# Nanobody substitutions against a TadE/TadG pilus assembly protein

The target was a TadE/TadG family type IV pilus assembly protein from Sphingosinicellaceae, possibly just one domain of it. The site consisted mainly of β-strands, bordered by helices and loops, and the binder was a 117-residue nanobody (VHH). All structures and binding outcomes here were computed, and none was measured.

Target sequence: MAKLARSRRGAVAAEFGLVMPLFISMFMGMVEYSFVYFTYGNMQAATRDVTRQLAVNTLMPGQAEAELKRRMPPWASDSVTVSVNQSAPSNPATNVITMTTDLPIAKATPIGFFTKAQTTDISSSVEMKQELPFVEVGA

Starting nanobody: QVQLVESGGGLVQAGGSLRLSCAASGITISNYKLAWYRQDPGKQRALVARIGTTGSTYYDDSVKGRFTISRDNAKNTVHLQMNSLKPEDTAVYYCNANNPARKEDYWGQGTQVTVSS

Folding the sequences together gives this model.
């Protein structure tokens, strides 16, 4: 009697133990990737705005990293990698400024449930024609 | 034409140090973001460290504080200083140079790093 009753309770506990982790995982995934989308949208907007400031000479290339990090969410700001490329730095009339930002997906969210094991990067790249020359040495 | 050549790998005891170097030819690395990846047997490549053209750096949490990436644009090389090595750091390390604006992505052949207990 006790052996059969314990066996049936064990089967119920095993079924409950299998379903709860799946439900929790689905919920955490939805929340985690919502933060990833939010961070990606902020990163694209920040990259576009900083690139525009470079193109109109309200920001120098040496300031681009600091200004971009300032615009990022706090969980991501220390983990972004910034690159600024110029097609023709000595000729402002034809120069195209390209700014690229990269962020590991695990750092795009404050919740590292699924993304902690992933090696994927999220990236934003914006290019704009230079409108005003830079006013710095070596440009 | 474009070639990335890694060097500096080898066998080292746990707690030791290695310095990996990647020499580039056919490109000027000042225009590229540079990275080190590693690949454990049977797994996909994982990002270890990256350095942008501005000098901004990123490190995987497992190596932060132990590894240092640096670029030498004058010598056209990128380096990875690996300190306090652990057996878990055993992998093939790859040098990567990437410029998404020009749709360029170059990889080296890899160098083996083995950390013994």
């Amino acid at each position: 009697m006790a052996k059969l009753a314990r066996s049936r309770r064990g089967a119920v506990a095993a079924e409950f133990g299998l379903v709860m982790p799946l439900f929790i995982s689905m919920f955490m995934g939805m929340v985690e990737y919502s933060f990833v989308y939010f961070t990606y949208g902020n990163m694209q907007a920040a990259t576009r705005d900083v690139t525009r400031q470079l193109a109109v000479n309200t920001l120098m290339p040496g300031q681009a990293e600091a200004e971009l990090k300032r615009r990022m969410p706090p969980w991501a700001s220390d983990s972004v990698t910034v690159s600024v490329n110029q097609s023709a730095p000595s000729n402002p009339a034809t120069n195209v400024i390209t700014m690229t930002t990269d962020l590991p997906i695990a750092k795009a969210t404050p919740i590292g449930f699924f993304t902690k094991a992933q090696t994927t990067d999220i990236s934003s790249s914006v290019e704009m024609k230079q409108e005003l020359p830079f006013v710095e040495v070596g440009a | 034409q474009v070639q990335l050549v890694e060097s500096g790998g080898g066998l080292v005891q746990a707690g030791g140090s290695l310095r990996l170097s990647c020499a580039a030819s056919g490109i000027t690395i000042s225009n590229y973001k540079l990275a080190w990846y590693r690949q454990d047997p049977g797994k996909q490549r994982a990002l270890v460290a990256r350095i942008g053209t501005t000098g901004s750096t990123y490190y995987d949490d497992s190596v932060k504080g132990r590894f240092t990436i640096s670029r030498d644009n004058a010598k056209n090389t990128v380096h990875l200083q690996m300190n306090s090595l652990k057996p878990e750091d055993t992998a093939v390390y790859y040098c990567n140079a990437n410029n998404p604006a020009r749709k360029e992505d170059y990889w080296g052949q890899g160098t083996q790093v083995t950390v013994s207990s």

Numbering runs sequentially along each chain and follows no antibody scheme. In the starting model, the nanobody's CDR2 lay along target residues Ser79 to Val84, CDR1 reached target Asn85 and Asp102, and CDR3 met target Thr98 and Thr100. Each variant was built on, and compared with, the best design up to that point, called the parent sequence.

## 1. Y58V

Tyr58, in the binder's CDR2, rested against target Ser79, Pro104 and Lys107. Replacing it with valine seemed to hurt predicted binding. The variant could not be placed reliably on the target, so its contacts were unknown. A short, branched side chain probably could not span the surface that the aromatic ring had covered.

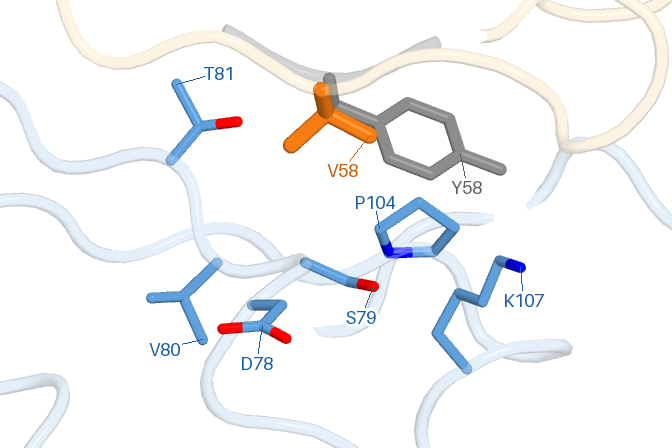
Y58V near target Ser79, Pro104 and Lys107, with the old side chain in gray, the new one in orange and target residues in blue. Dashes in these pictures mark polar contacts in a single prediction; the description keeps to bonds found in a majority of the models.

## 2. S56Y

Ser56, also in CDR2, sat against target Glu65 and hydrogen-bonded to the backbone of target Val82. With tyrosine there, the target was predicted to be held far more weakly. No trustworthy complex emerged. Tyrosine keeps a hydroxyl but carries it at the end of a large ring, which likely had no room between the target's helix and strand.

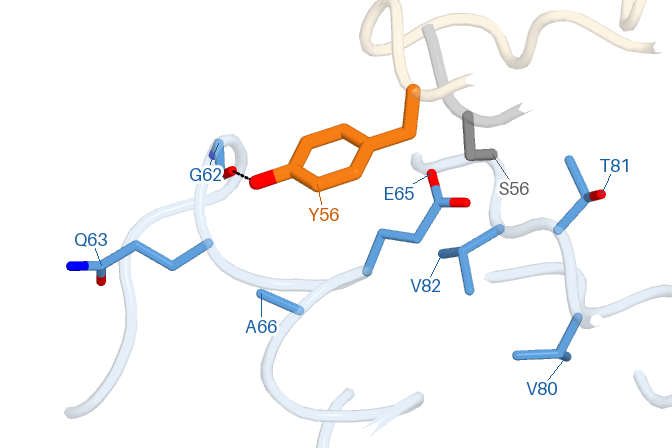
S56Y beside target Glu65, Val80, Thr81 and Val82.

## 3. N31Y

Asn31, in CDR1, used its backbone to hydrogen-bond with target Asn85. The tyrosine variant's computed affinity roughly matched that of the parent sequence. Tyr31 made the same bond and added nothing, which suggested that the main chain did the work here. The substitution was not kept.

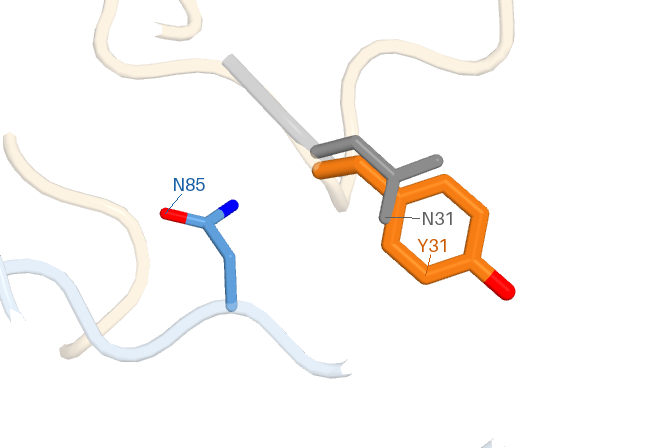
N31Y next to target Asn85.

## 4. R50N

Arg50, in CDR2, lay against target Thr81 and formed a salt bridge with target Asp121. Asparagine was expected to weaken the complex, and the model gave no dependable binding orientation. Being shorter and neutral, asparagine could not form the salt bridge and probably lost the contact with the threonine too.

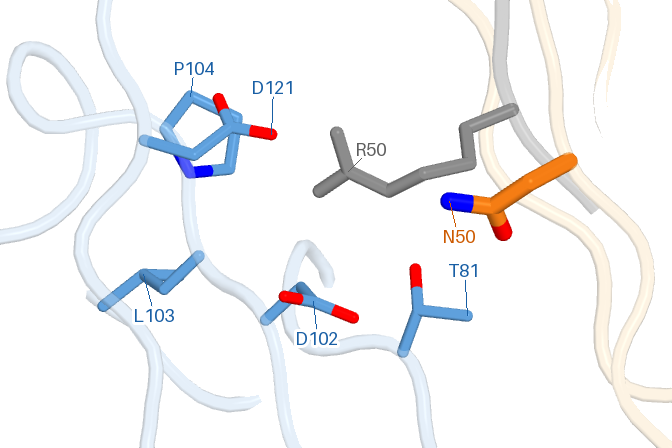
R50N with target Thr81, Asp102 and Asp121.

## 5. Y58H

This variant put histidine in place of binder Tyr58, the ring touching target Ser79, Pro104 and Lys107. It rendered the nanobody a less potent binder in the prediction, and its position on the target was uncertain. Aromatic character alone was apparently not enough, perhaps because histidine's smaller, more polar ring was a poorer partner for the proline.

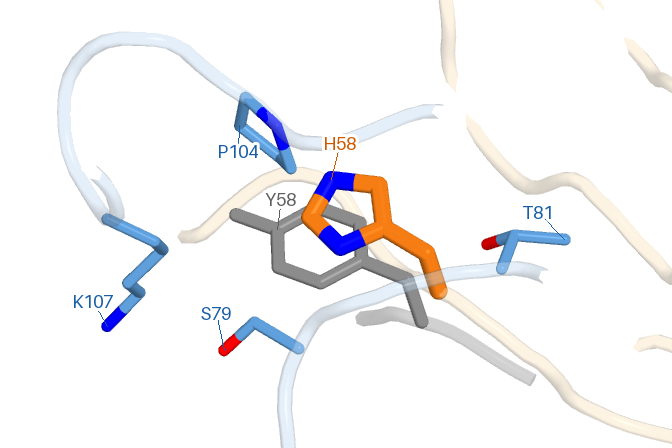
Y58H among target Ser79, Thr81, Pro104 and Lys107.

## 6. T54L+S56T

Both CDR2 residues hydrogen-bonded to the backbone of target Val82. Thr54 also leaned on that valine, and Ser56 on target Glu65. The pair was predicted to be a setback, with no reliable docked structure. Leucine removed a hydroxyl, while threonine added a methyl group in what looked like a tight spot. Either could have been responsible.

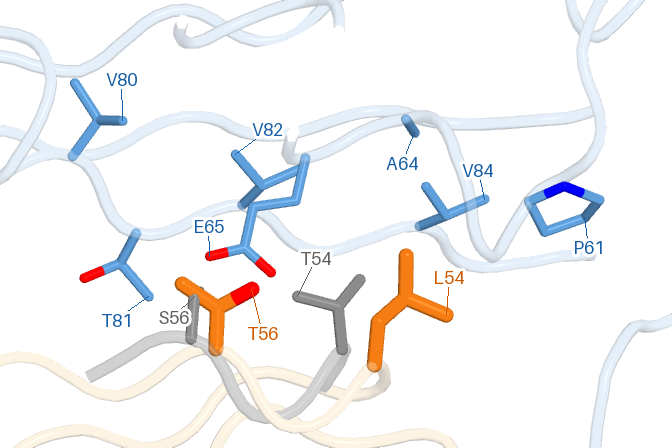
T54L+S56T with target Pro61, Glu65, Val82 and Val84.

## 7. T54I+A101P

Binder Thr54 touched target Val82 and hydrogen-bonded to its backbone, while Ala101 in CDR3 touched target Thr98. Together, these substitutions seemed to help predicted binding greatly, and the variant became the parent sequence.

Ile54 gave up the hydrogen bond but nestled against both Val82 and Val84 of the target, and Pro101 kept the contact with Thr98. New hydrogen bonds ran from binder Gln44 to target Thr119, binder Thr53 to target Asn85, and binder Ser56 to target Glu65. Binder Pro100 lost its contact with target Thr100.

Isoleucine has threonine's β-branched shape without the polarity, a plausible match for exposed valines, and proline may have stiffened CDR3. Neither was tested alone, so the credit belonged to the pair.

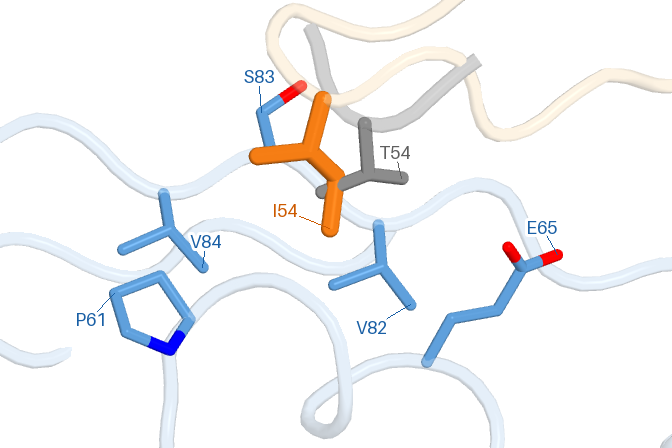
T54I beside target Pro61, Glu65, Val82 and Val84.

## 8. S30V+Y58G

Ser30, in CDR1, had no consistent contact with the target, while binder Tyr58 now rested on target Ser79 and Pro104. With valine and glycine in these places, the target was expected to be held far more weakly, and no convincing complex was found. Losing the whole ring was the likelier cause, given the earlier variants at position 58, although a contribution from S30V could not be excluded.

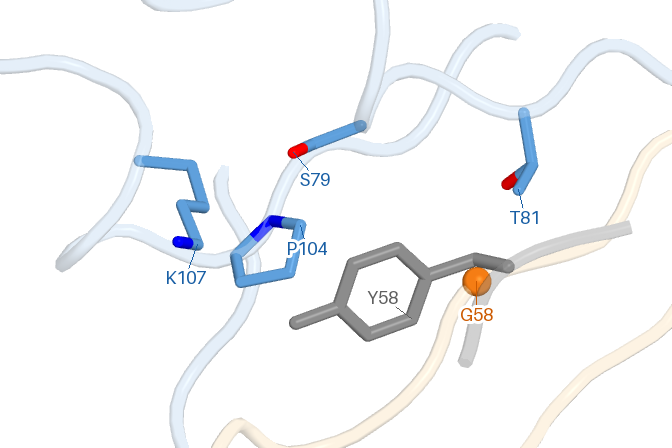
Y58G near target Ser79, Thr81, Pro104 and Lys107.

## 9. S56F

In the parent sequence, Ser56 was tucked against target Glu65, Thr81 and Val82, with hydrogen bonds to the glutamate and the valine's backbone. The phenylalanine variant's computed affinity fell far below the parent's. Its binding geometry was unresolved, but a bulky ring with no hydroxyl presumably both crowded the space and left those polar groups without a partner.

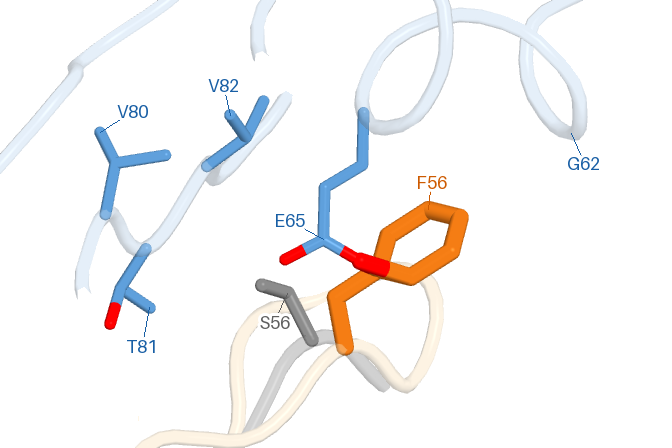
S56F with target Glu65, Val80, Thr81 and Val82.

## 10. P100R

Pro100, in the binder's CDR3, no longer made any lasting contact with the target. Arginine there was expected to strengthen the complex, and it was carried into the parent sequence.

Arg100 formed a salt bridge with target Asp102 and lay against target Ser123, hydrogen-bonding to it as well. The gain probably came from giving an idle position a long, positively charged side chain that could reach an acidic part of the sheet.

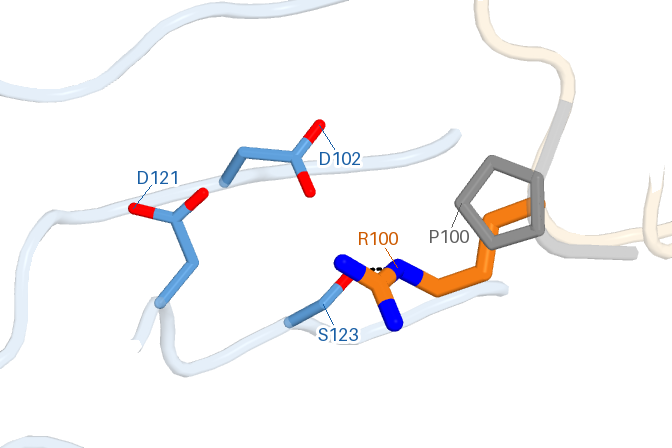
P100R with target Asp102, Asp121 and Ser123.

## 11. K33N

Lys33, in CDR1, pressed against target Asp102 and formed a salt bridge with it. Asparagine rendered the nanobody a more potent binder in the model, so this substitution also joined the parent sequence.

Asn33 hydrogen-bonded to target Ser83 and Asp102. Meanwhile, binder Arg100 settled against target Thr100 and Asp102 and gained a salt bridge with target Asp121. Lysine and arginine may have been competing for the same aspartate, and a shorter, neutral residue could have given the arginine room while keeping a polar link. K33N was tested only with Arg100 present, so its benefit might have depended on it.

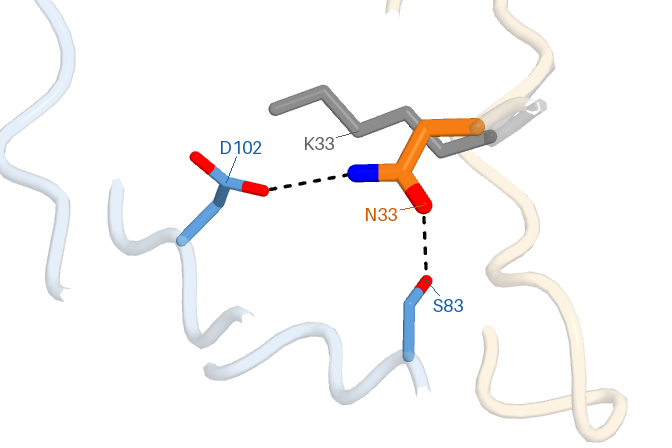
K33N beside target Ser83 and Asp102.

## 12. S56N

Asparagine replaced binder Ser56, which hydrogen-bonded to target Glu65 and the Val82 backbone and also touched target Thr81. The prediction was a major setback, and the nanobody could not be docked with any certainty. Even a modestly larger polar residue did poorly, suggesting that the position needed serine's small size and the exact placement of its hydroxyl.

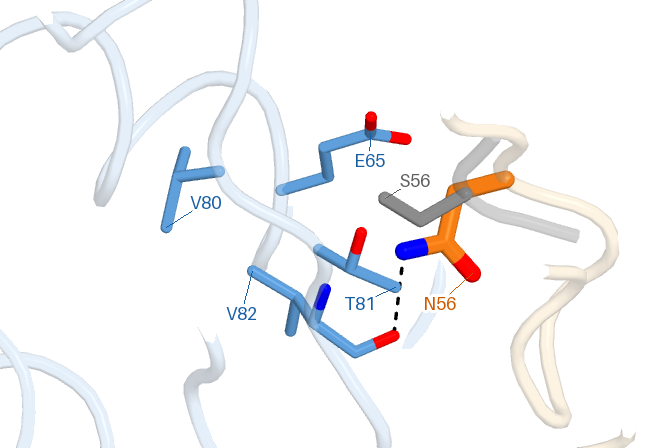
S56N among target Glu65, Val80, Thr81 and Val82.

## 13. R50S

Binder Arg50 now hydrogen-bonded to target Thr81, besides lying against it and forming the salt bridge with target Asp121. Serine seemed to hurt predicted binding badly, leaving no credible bound arrangement. Like asparagine, it lacked both reach and charge. Arg100 also paired with Asp121 in the parent sequence, but apparently could not make up for the loss.

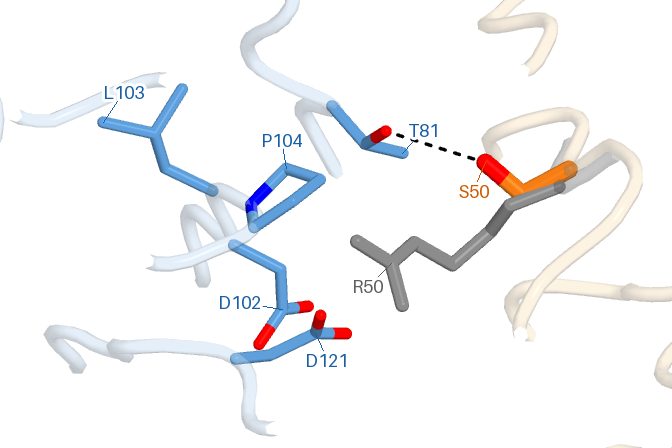
R50S with target Thr81, Asp102 and Asp121.

## 14. T57R

Thr57, in CDR2, only grazed target Glu65 and Val80. With arginine, the target was predicted to be held about equally tightly. Arg57 merely brushed Glu65 and formed no salt bridge, probably because the side chain pointed away from the interface. The parent sequence was retained.

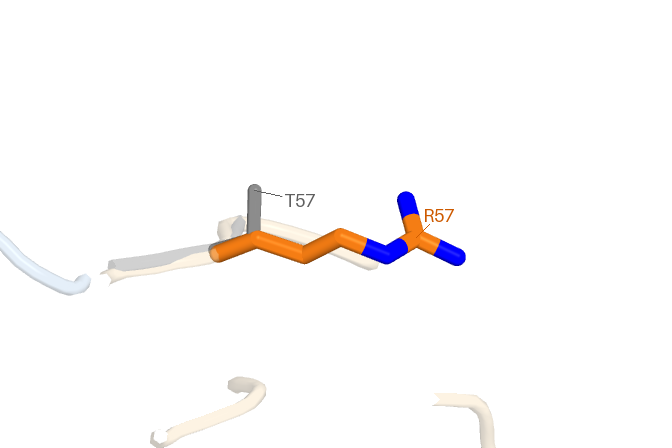
T57R, with no target residue close enough to be drawn.

## 15. R50K+S56T

Binder Arg50 engaged target Thr81 and Asp121, while binder Ser56 fitted against target Glu65, Thr81 and Val82. This variant's computed affinity was far lower than that of the parent sequence, and no well-defined complex was obtained.

Both substitutions were conservative, but lysine lacks arginine's flat, hydrogen-bond-rich guanidinium group, and threonine is bulkier than serine. S56T had now appeared in two unfavorable pairs, which made it suspect, though neither it nor R50K was tested alone.

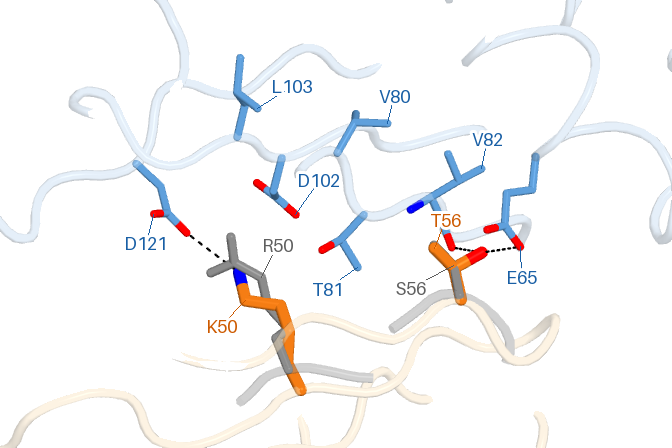
R50K+S56T with target Glu65, Thr81, Val82 and Asp121.

## 16. Y58V

Valine was tried again at binder position 58, where the current parent's tyrosine lay on target Ser79 and Pro104. It was expected to weaken the complex substantially.

This time the contacts could be read. Val58 touched target Ser79, Val80 and Thr81 but missed Pro104. Hydrogen bonds also disappeared elsewhere, from binder Asn31 and Thr53 to target Asn85 and from binder Arg50 to target Thr81. The tyrosine ring may therefore have helped set the position of the whole nanobody on the sheet.

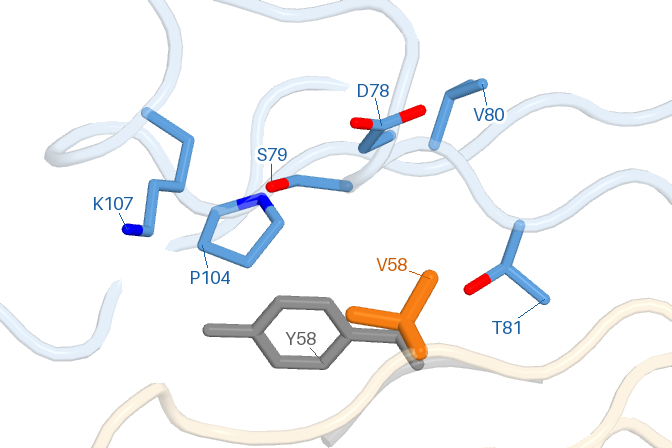
Y58V beside target Ser79, Val80, Thr81 and Pro104.

## 17. T53H+R100N

Thr53, in CDR2, lay against target Ser83 and hydrogen-bonded to it through the backbone, with further bonds to target Asn85 and the backbone of target Val84. Binder Arg100 formed salt bridges with target Asp102 and Asp121 and touched target Thr100 and Ser123.

The pair rendered the nanobody far less potent in the prediction, and its placement was unreliable. Histidine may have been too large to sit against the strand, and asparagine could not form the salt bridges, but their effects could not be separated.

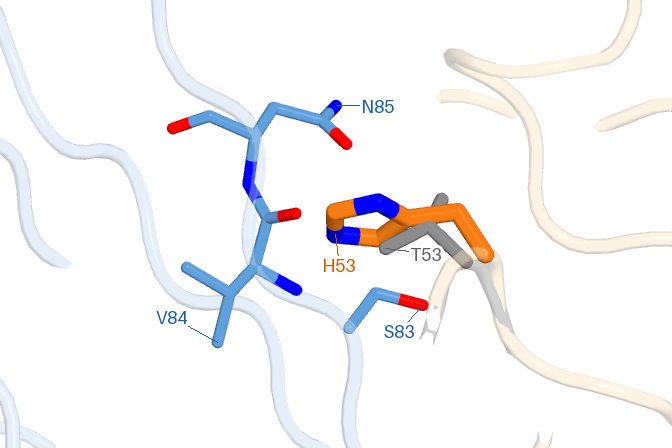
T53H near target Ser83, Val84 and Asn85, with the variant laid onto the parent's pose.

## 18. T57V

Binder Thr57, with its slight contact with target Glu65 and Val80, was replaced by the similarly shaped valine. The predicted result was about a wash. Val57 skimmed the same residues, so the hydroxyl apparently contributed little, in keeping with the tolerance for arginine here. The substitution was not kept.

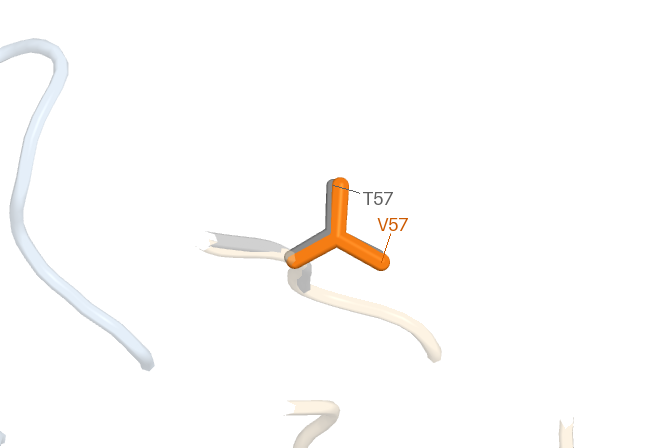
T57V, with no target residue near enough to appear.

## The best design and what the target favors

The best design was variant 11, carrying K33N+T54I+P100R+A101P. It was predicted to bind far better than the starting nanobody, and its interface was modelled with confidence.

Final nanobody: QVQLVESGGGLVQAGGSLRLSCAASGITISNYNLAWYRQDPGKQRALVARIGTIGSTYYDDSVKGRFTISRDNAKNTVHLQMNSLKPEDTAVYYCNANNRPRKEDYWGQGTQVTVSS

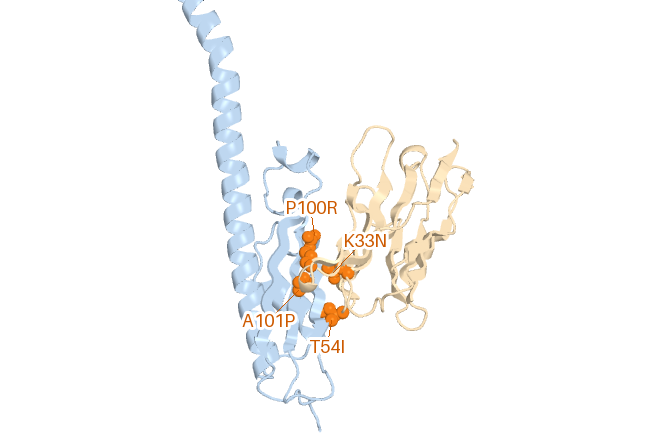
The whole final complex, with the target in pale blue, the binder in pale orange and the side chains that differ from the start as orange spheres.

The predictions favored an interface built around the binder's CDR2. That meant arginine at 50 for target Thr81 and Asp121, a small serine at 56 between target Glu65 and Val82, and a full tyrosine ring at 58 over target Ser79 and Pro104. Binder Thr53 supplied hydrogen bonds along target Ser83 to Asn85, and framework Asp61 paired with target Lys107, though neither was probed alone. Hydrophobic Ile54 against target Val82 and Val84 was favored together with Pro101 against target Thr98.

Around target Asp102 and Asp121, the models preferred a long, positive arginine at binder position 100, accompanied by a short, neutral asparagine at 33. Binder positions 31 and 57 tolerated the substitutions tried but offered no gain. The changes the predictions argued against were enlarging Ser56, shrinking Tyr58 and replacing Arg50 with a short, uncharged residue.